# Mutations in a minibinder against an ankyrin repeat protein

The binder covers a surface of helices and loops on a protein from Mariniblastus fucicola with three ankyrin repeats. The helices offer a largely hydrophobic patch bordered by charged side chains, with an acidic loop to one side. The 91-residue binder meets this surface mainly with its first two strands and second helix.

Target sequence: MLKAGFDPHIPGAEDSTPLDRACFHGFHEIVEILLDRDPDPPLEFKNAFGGTPLSCCIWGSIHSWMKTDLKSDHKRCAELLISAGSHFEEAWIPTVNPEMDAILKAHLTQ

Starting binder sequence: SNYNLEIEIYPDPDDPDKYILRATVNAYTKSAPSKKGREEAYKLFEKRGFVVEDGKVYPSAELLGDDEDLTDEDLLYGLDLIEEVIQELNQ

In silico complex, binder last:
């Protein structure tokens, strides 16, 4: 029997999850809500582009069409995702965003 | 029937203190779309106080209380209710 509320692959367009979309647009309050609600969030689910929530956050920090200074904080989203256990590698650096590079580098020294 | 939801959550463009919560219900029988399964899901969502419109379900203002201030708590409540409906559908 499937647990309907915990399907980590509840996809939308392009196999994106609500977490992916919130991360892409930097909606850190929504990211925090989704992570706090789900004991096993889909941190490593790959969308149609092969992206995870963390990689969507990095890409969206430059490319998001819905980001605003009021509602978006991609740095905060990245910190939330890394704290929740998102995978990343030194090879991802340099990313499209030097501020994201700095965050990733800070967590590589653990 | 197998069910999944395409859940949409984003800030209300007309009110930055509010959220939009909507879902598209997909129902399948052995990987094929099931119109009957989808209609059953819609009935259960409506019974639980959701509005079904244009193939999407979303919480009614009555379900969330006063809709003037849709806070984090309203979003969480709406998500919990969606989860309950899906659990009933999959029993």
């Amino acid at each position: 029997m499937l647990k309907a509320g915990f399907d980590p692959h509840i996809p939308g367009a392009e196999d994106s999850t609500p977490l992916d979309r919130a991360c892409f647009h930097g909606f850190h309050e929504i990211v925090e809500i989704l992570l706090d609600r789900d004991p096993d969030p889909p941190l490593e689910f790959k969308n149609a582009f092969g992206g995870t929530p963390l990689s969507c956050c990095i890409w969206g920090s430059i490319h998001s069409w819905m980001k605003t200074d009021l509602k978006s904080d991609h740095k905060r989203c990245a910190e939330l995702l890394i704290s929740a256990g998102s995978h990343f590698e030194e090879a991802w650096i340099p990313t499209v965003n030097p501020e994201m590079d700095a965050i990733l580098k800070a967590h590589l020294t653990q | 029937s197998n069910y999944n939801l395409e859940i949409e959550i984003y800030p209300d463009p007309d009110d930055p203190d509010k959220y939009i919560l909507r879902a598209t219900v997909n129902a399948y029988t052995k990987s094929a779309p099931s119109k009957k399964g989808r209609e059953e899901a819609y009935k259960l969502f409506e019974k639980r106080g959701f509005v079904v419109e244009d193939g999407k379900v979303y919480p009614s203002a009555e379900l969330l209380g006063d809709d003037e201030d849709l806070t984090d708590e309203d979003l969480l409540y709406g998500l919990d209710l969606i989860e309950e409906v899906i659990q009933e559908l999959n029993q």

All structures and binding effects here are computed rather than measured, and may be mistaken. Each variant is built on the best design so far, the current lead, and compared with it.

## Strand 1 and the following loop

I7Y, in the binder's first strand, is predicted to be advantageous. The isoleucine makes a backbone hydrogen bond to target R21, whereas the tyrosine packs against target P18. The binder shifts, bringing its E6 onto target A13 and moving its L79 from target R37 to P18, while its P16 and L75 lose their packing. Aromatic rings stack well on proline, which may explain the gain. This variant becomes the current lead.

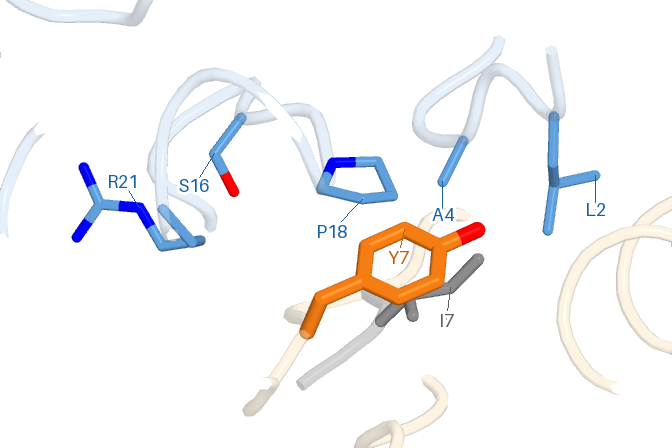
I7Y with target L2, A4, S16, P18 and R21; in close-ups the old side chain is gray, the new one orange and target residues blue. Dashes in these pictures mark polar contacts in a single prediction; the discussion ignores those that don't recur across predictions.

D15E, in the binder loop after that strand, comes out ahead in the prediction. Neither acid touches the target consistently. Elsewhere, binder I9 gains packing on target R21, but binder P16 loses a backbone hydrogen bond to target K71, and binder D17 approaches the like charge of target E29. These mixed changes do not explain the improvement. D15E is carried forward.

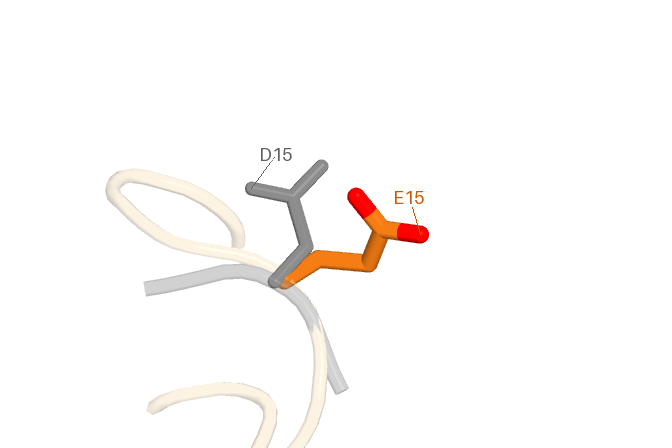
D15E, with no target residue close enough to be drawn.

## Helix 2 and strand 1

The predicted effect of L79I, in the binder's second helix, is negative. Leucine rests on target P18, while isoleucine only grazes target L34. The binder moves, and its Y28 loses a hydrogen bond to target E14. Isoleucine branches closer to the backbone and may fit less easily in this background. The lead keeps L79.

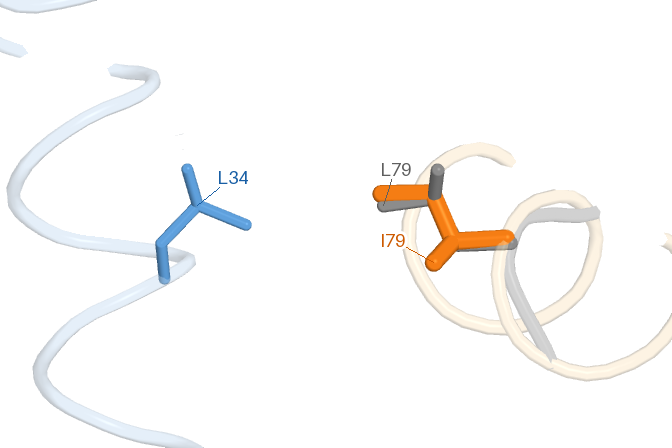
L79I beside target L34, with the old binder laid onto the new pose.

With L5A in strand 1, the design is expected to be a much weaker binder, and no reliable bound arrangement emerges. In the lead, the backbone of L5 hydrogen-bonds to that of target D15. Alanine could make the same bond, so the leucine side chain may instead help hold the strand in place. The mutation is dropped.

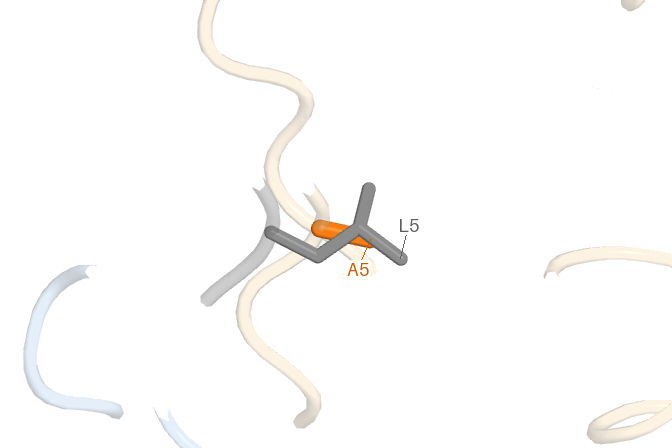
L5A laid onto the earlier design's pose, with no target residue near enough to be drawn.

Combining L5A with L79I and E83S in helix 2 ranks far worse, again without a dependable model of the complex. In the lead, L5 pairs with the target backbone and L79 lies on target P18, while E83 has no stable contact. L5A alone is enough for such a loss, so little can be learned about the other two mutations. None is retained.

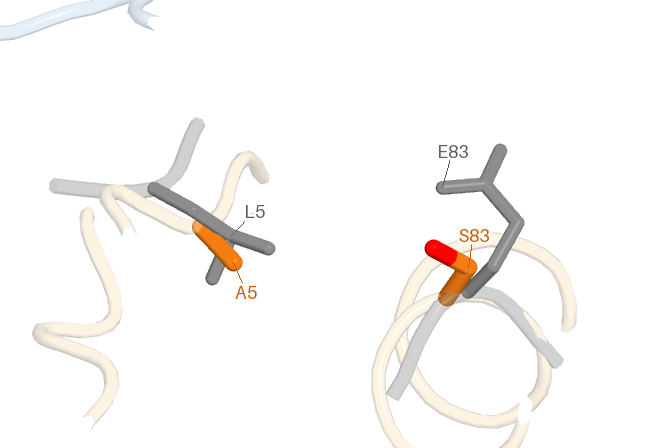
L5A and E83S laid onto the earlier design's pose, with no target residue in drawing range.

Y7H is predicted to be severely damaging. The lead's tyrosine covers target T17 and P18, but with histidine the binder finds no convincing placement. A smaller, more polar ring probably replaces that packing poorly, and Y7 stays.

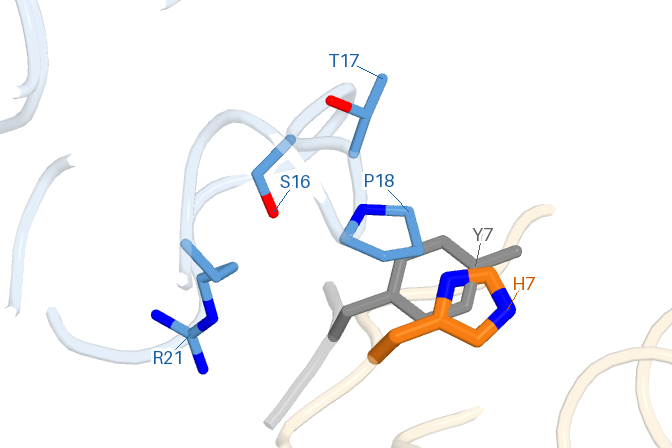
Y7H with target S16, T17, P18 and R21.

Together, E6D in strand 1 and L79I in helix 2 come out far behind in the prediction. The lead's E6 packs against target A13 and E14, close to the latter's negative charge, and L79 meets target P18. The variant's position is too uncertain to assign contacts. The loss exceeds that of L79I alone, but cannot be assigned to E6D by itself. The lead is unchanged.

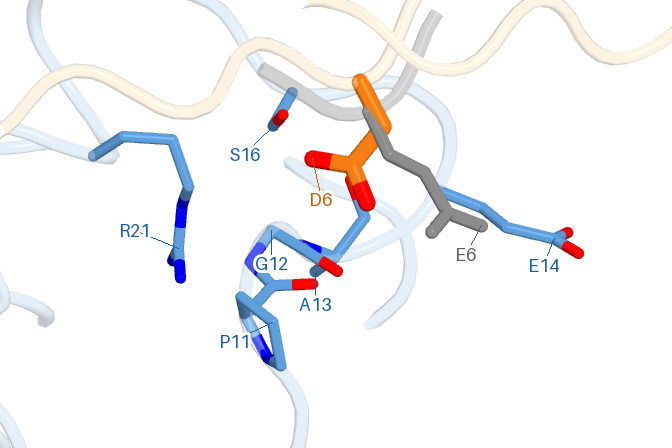
E6D laid onto the earlier design's pose, with target P11, G12, A13, E14, S16 and R21.

## Strand 2 and the hydrophobic patch

Y19W, in the binder's second strand, ranks much worse. Tyrosine lies across target I30 and I33, whereas the tryptophan variant has no trustworthy docked structure. The bulkier double ring may not fit against these helix side chains, so the lead retains Y19.

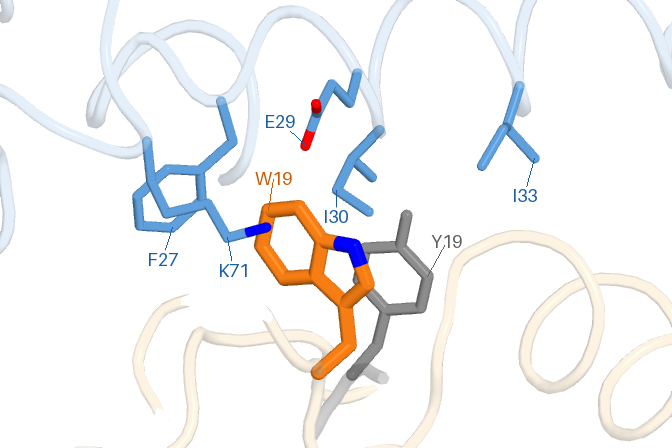
Y19W with target F27, E29, I30, I33 and K71.

## The target loops and helix 2

Pairing E6D with Y77E in helix 2 has a positive predicted effect. Where glutamate sits near the like charge of target E14, aspartate packs on target G12 and hydrogen-bonds to the E14 backbone. Position 77 has no lasting target contact before or after, and binder P11 loses its packing on target I30. The shorter acid plausibly suits this loop, but E6D also appears in the unfavorable pair with L79I, so neither mutation can take sole credit. Both enter the current lead.

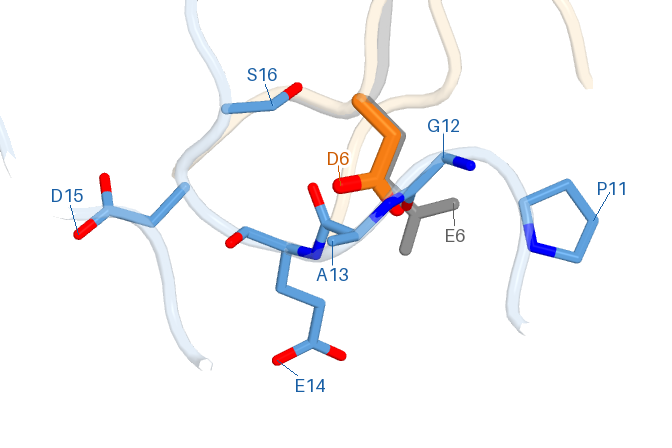
E6D with target P11, G12, A13, E14, D15 and S16.

On this lead, L5A is predicted to be highly damaging. Leucine here only brushes target A13, D15 and S16, and alanine keeps no regular contact. The binder shifts: its Y10 leaves target F27, its Y28 loses the bond to target E14, and its L75 replaces D72 on target I33. New backbone hydrogen bonds from binder D12 and E15 to target K71 evidently do not compensate. Such widespread change fits a structural role for L5, which is kept.

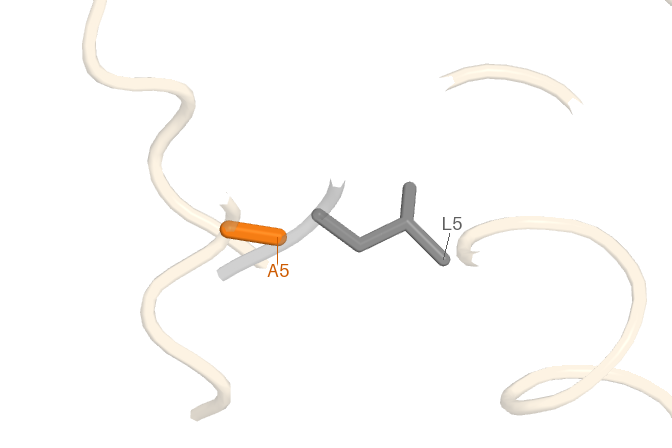
L5A, with no target residue close enough to show.

The variant with Y10F in strand 1 and E73Y in helix 2 is expected to be a far weaker binder. In the lead, Y10 packs against target F27 and M66, and E73 makes no persistent contact. No credible complex is obtained after the change. Either the missing hydroxyl or the new ring on the helix could be responsible, and both mutations are discarded.

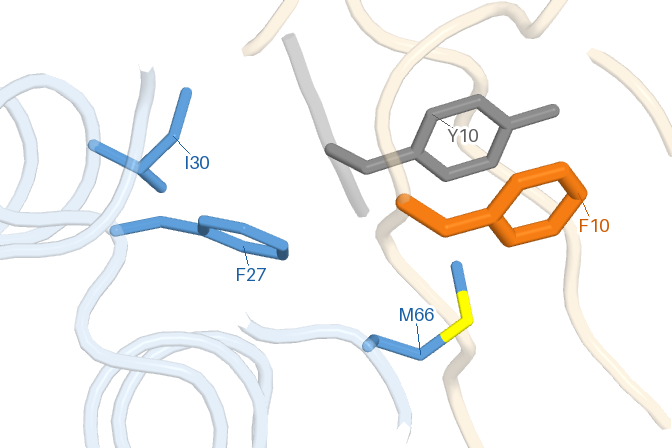
Y10F with target F27, I30 and M66.

L76W, in helix 2, comes out far behind in the prediction, with no well-defined binding position. Leucine fits against target I33 and R37, and tryptophan is probably too large for the space between the two helices. The lead keeps L76.

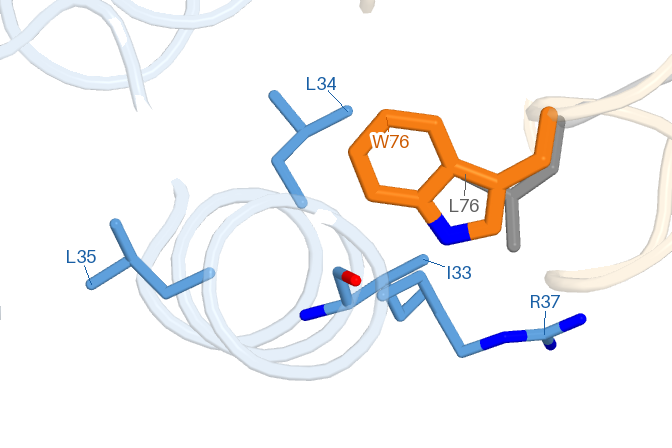
L76W laid onto the earlier design's pose, with target I33, L34, L35 and R37.

For D6P in strand 1, the predicted effect is strongly negative, and the binder cannot be placed with confidence. Aspartate touches target G12 and hydrogen-bonds to the backbone of target E14. Proline lacks both a polar side chain and a backbone NH, so it may remove that bond and distort the strand. D6 remains.

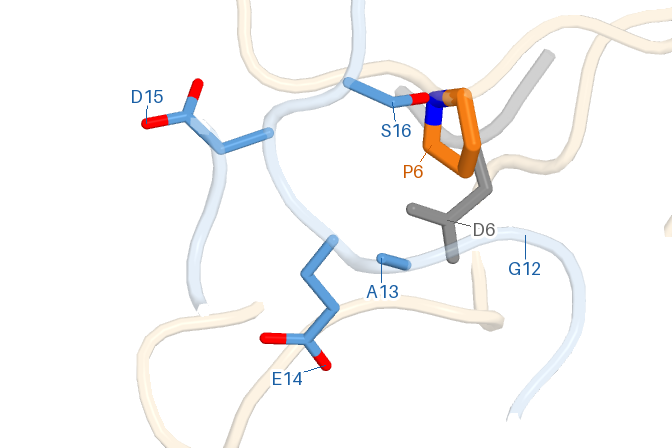
D6P laid onto the earlier design's pose, with target G12, A13, E14, D15 and S16.

Y58K in strand 4, made together with L79I and E83S in helix 2, ranks better. Positions 58 and 83 have no consistent target contact in either form, and I79 packs on target P18 just as leucine does. The contacts do not account for the gain, though they show that isoleucine can reach P18 in this background. All three mutations pass into the current lead.

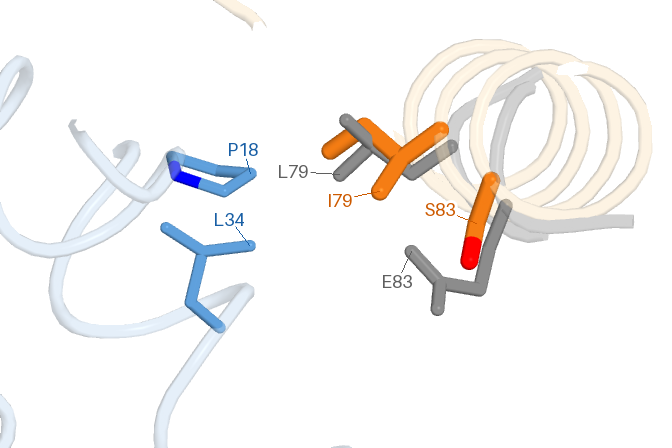
L79I and E83S with target P18 and L34.

The combination of D12E in the loop after strand 1 with D72E and L76Q in helix 2 is expected to be a much weaker binder. Position 12 still skims target K71, and position 72 still packs on target I33. Q76 hydrogen-bonds to target R37 but gives up leucine's packing on I33 and R37.

As the binder shifts, its D6 gains a salt bridge to target R21, and its Y7 and E15 gain backbone hydrogen bonds to target R21 and K71, respectively. Meanwhile, binder I9, Y10 and Y19 lose their packing on target P18, F27 and I33, respectively. Polar bonds seem a poor exchange for this hydrophobic contact, although no single mutation can be blamed. The set is not adopted.

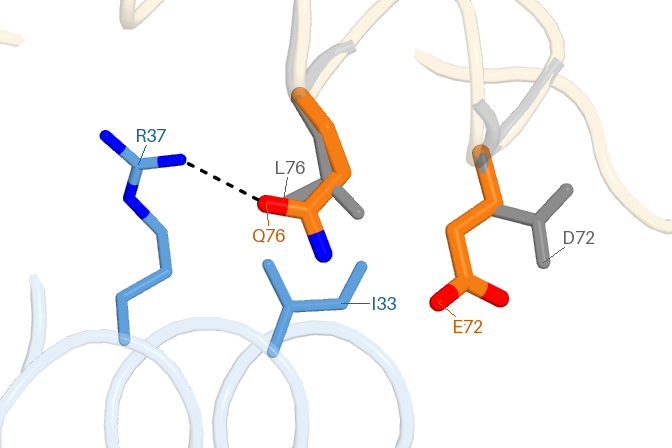
L76Q and D72E with target I33 and R37, the old binder laid onto the new pose.

## Strand 2 and the acidic loop

N26P, in strand 2, is predicted to be tolerated and ranks about level with the lead. Asparagine packs on target E14, and proline does not. Binder T29 takes up packing on E14 and binder N4 gains a hydrogen bond to target D15, which may offset the loss. With no clear advantage, the lead keeps N26.

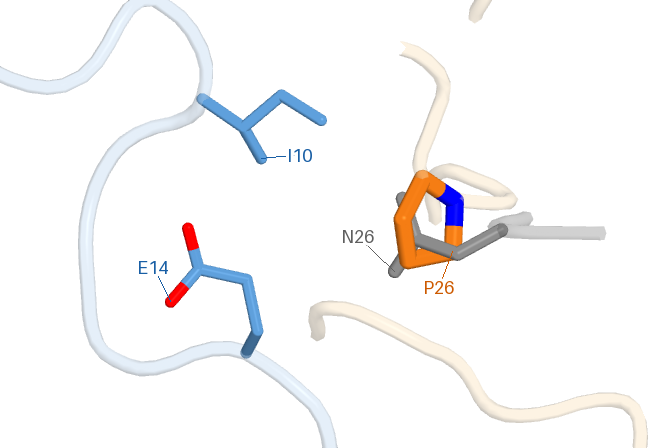
N26P with target I10 and E14.

## The interface as a whole

The best design carries E6D, I7Y, D15E, Y58K, Y77E, L79I and E83S. It ranks far better than the starting binder, and its interface is predicted with confidence.

Final binder sequence: SNYNLDYEIYPDPDEPDKYILRATVNAYTKSAPSKKGREEAYKLFEKRGFVVEDGKVKPSAELLGDDEDLTDEDLLEGIDLISEVIQELNQ

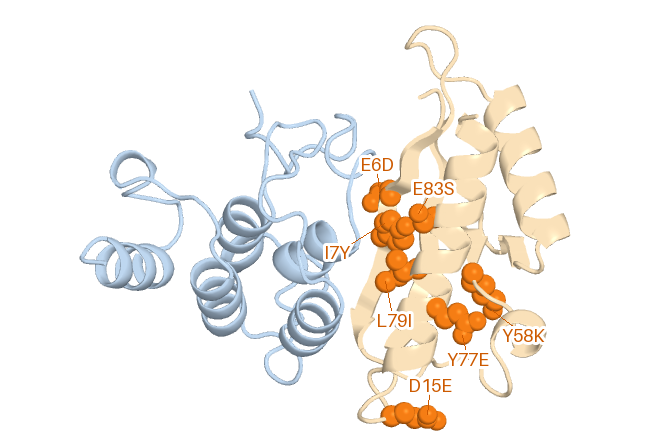
The final complex, with the target pale blue, the binder pale orange and side chains that differ from the start as orange spheres.

The predictions favor well-fitted nonpolar packing across the target's hydrophobic patch. Binder Y7, I9 and I79 cover target P18, with tyrosine preferred at position 7 over isoleucine or histidine. Binder Y19 lies on target I30 and I33, and binder L76 on target I33 and R37. Binder Y10 and P11 meet target F27 and reach M66 and K71, respectively. Position 79 accepts leucine or isoleucine, depending on the rest of the sequence.

Along the acidic loop, the favored design uses polar side chains: binder N4 against target D15, and binder D6, N26 and Y28 against target E14. Position 26 appears forgiving, whereas L5 seems necessary despite its slight contact with the target. The predictions disfavor alanine at position 5, proline at position 6, tryptophan at position 19 or 76, and combinations that trade hydrophobic packing for polar bonds.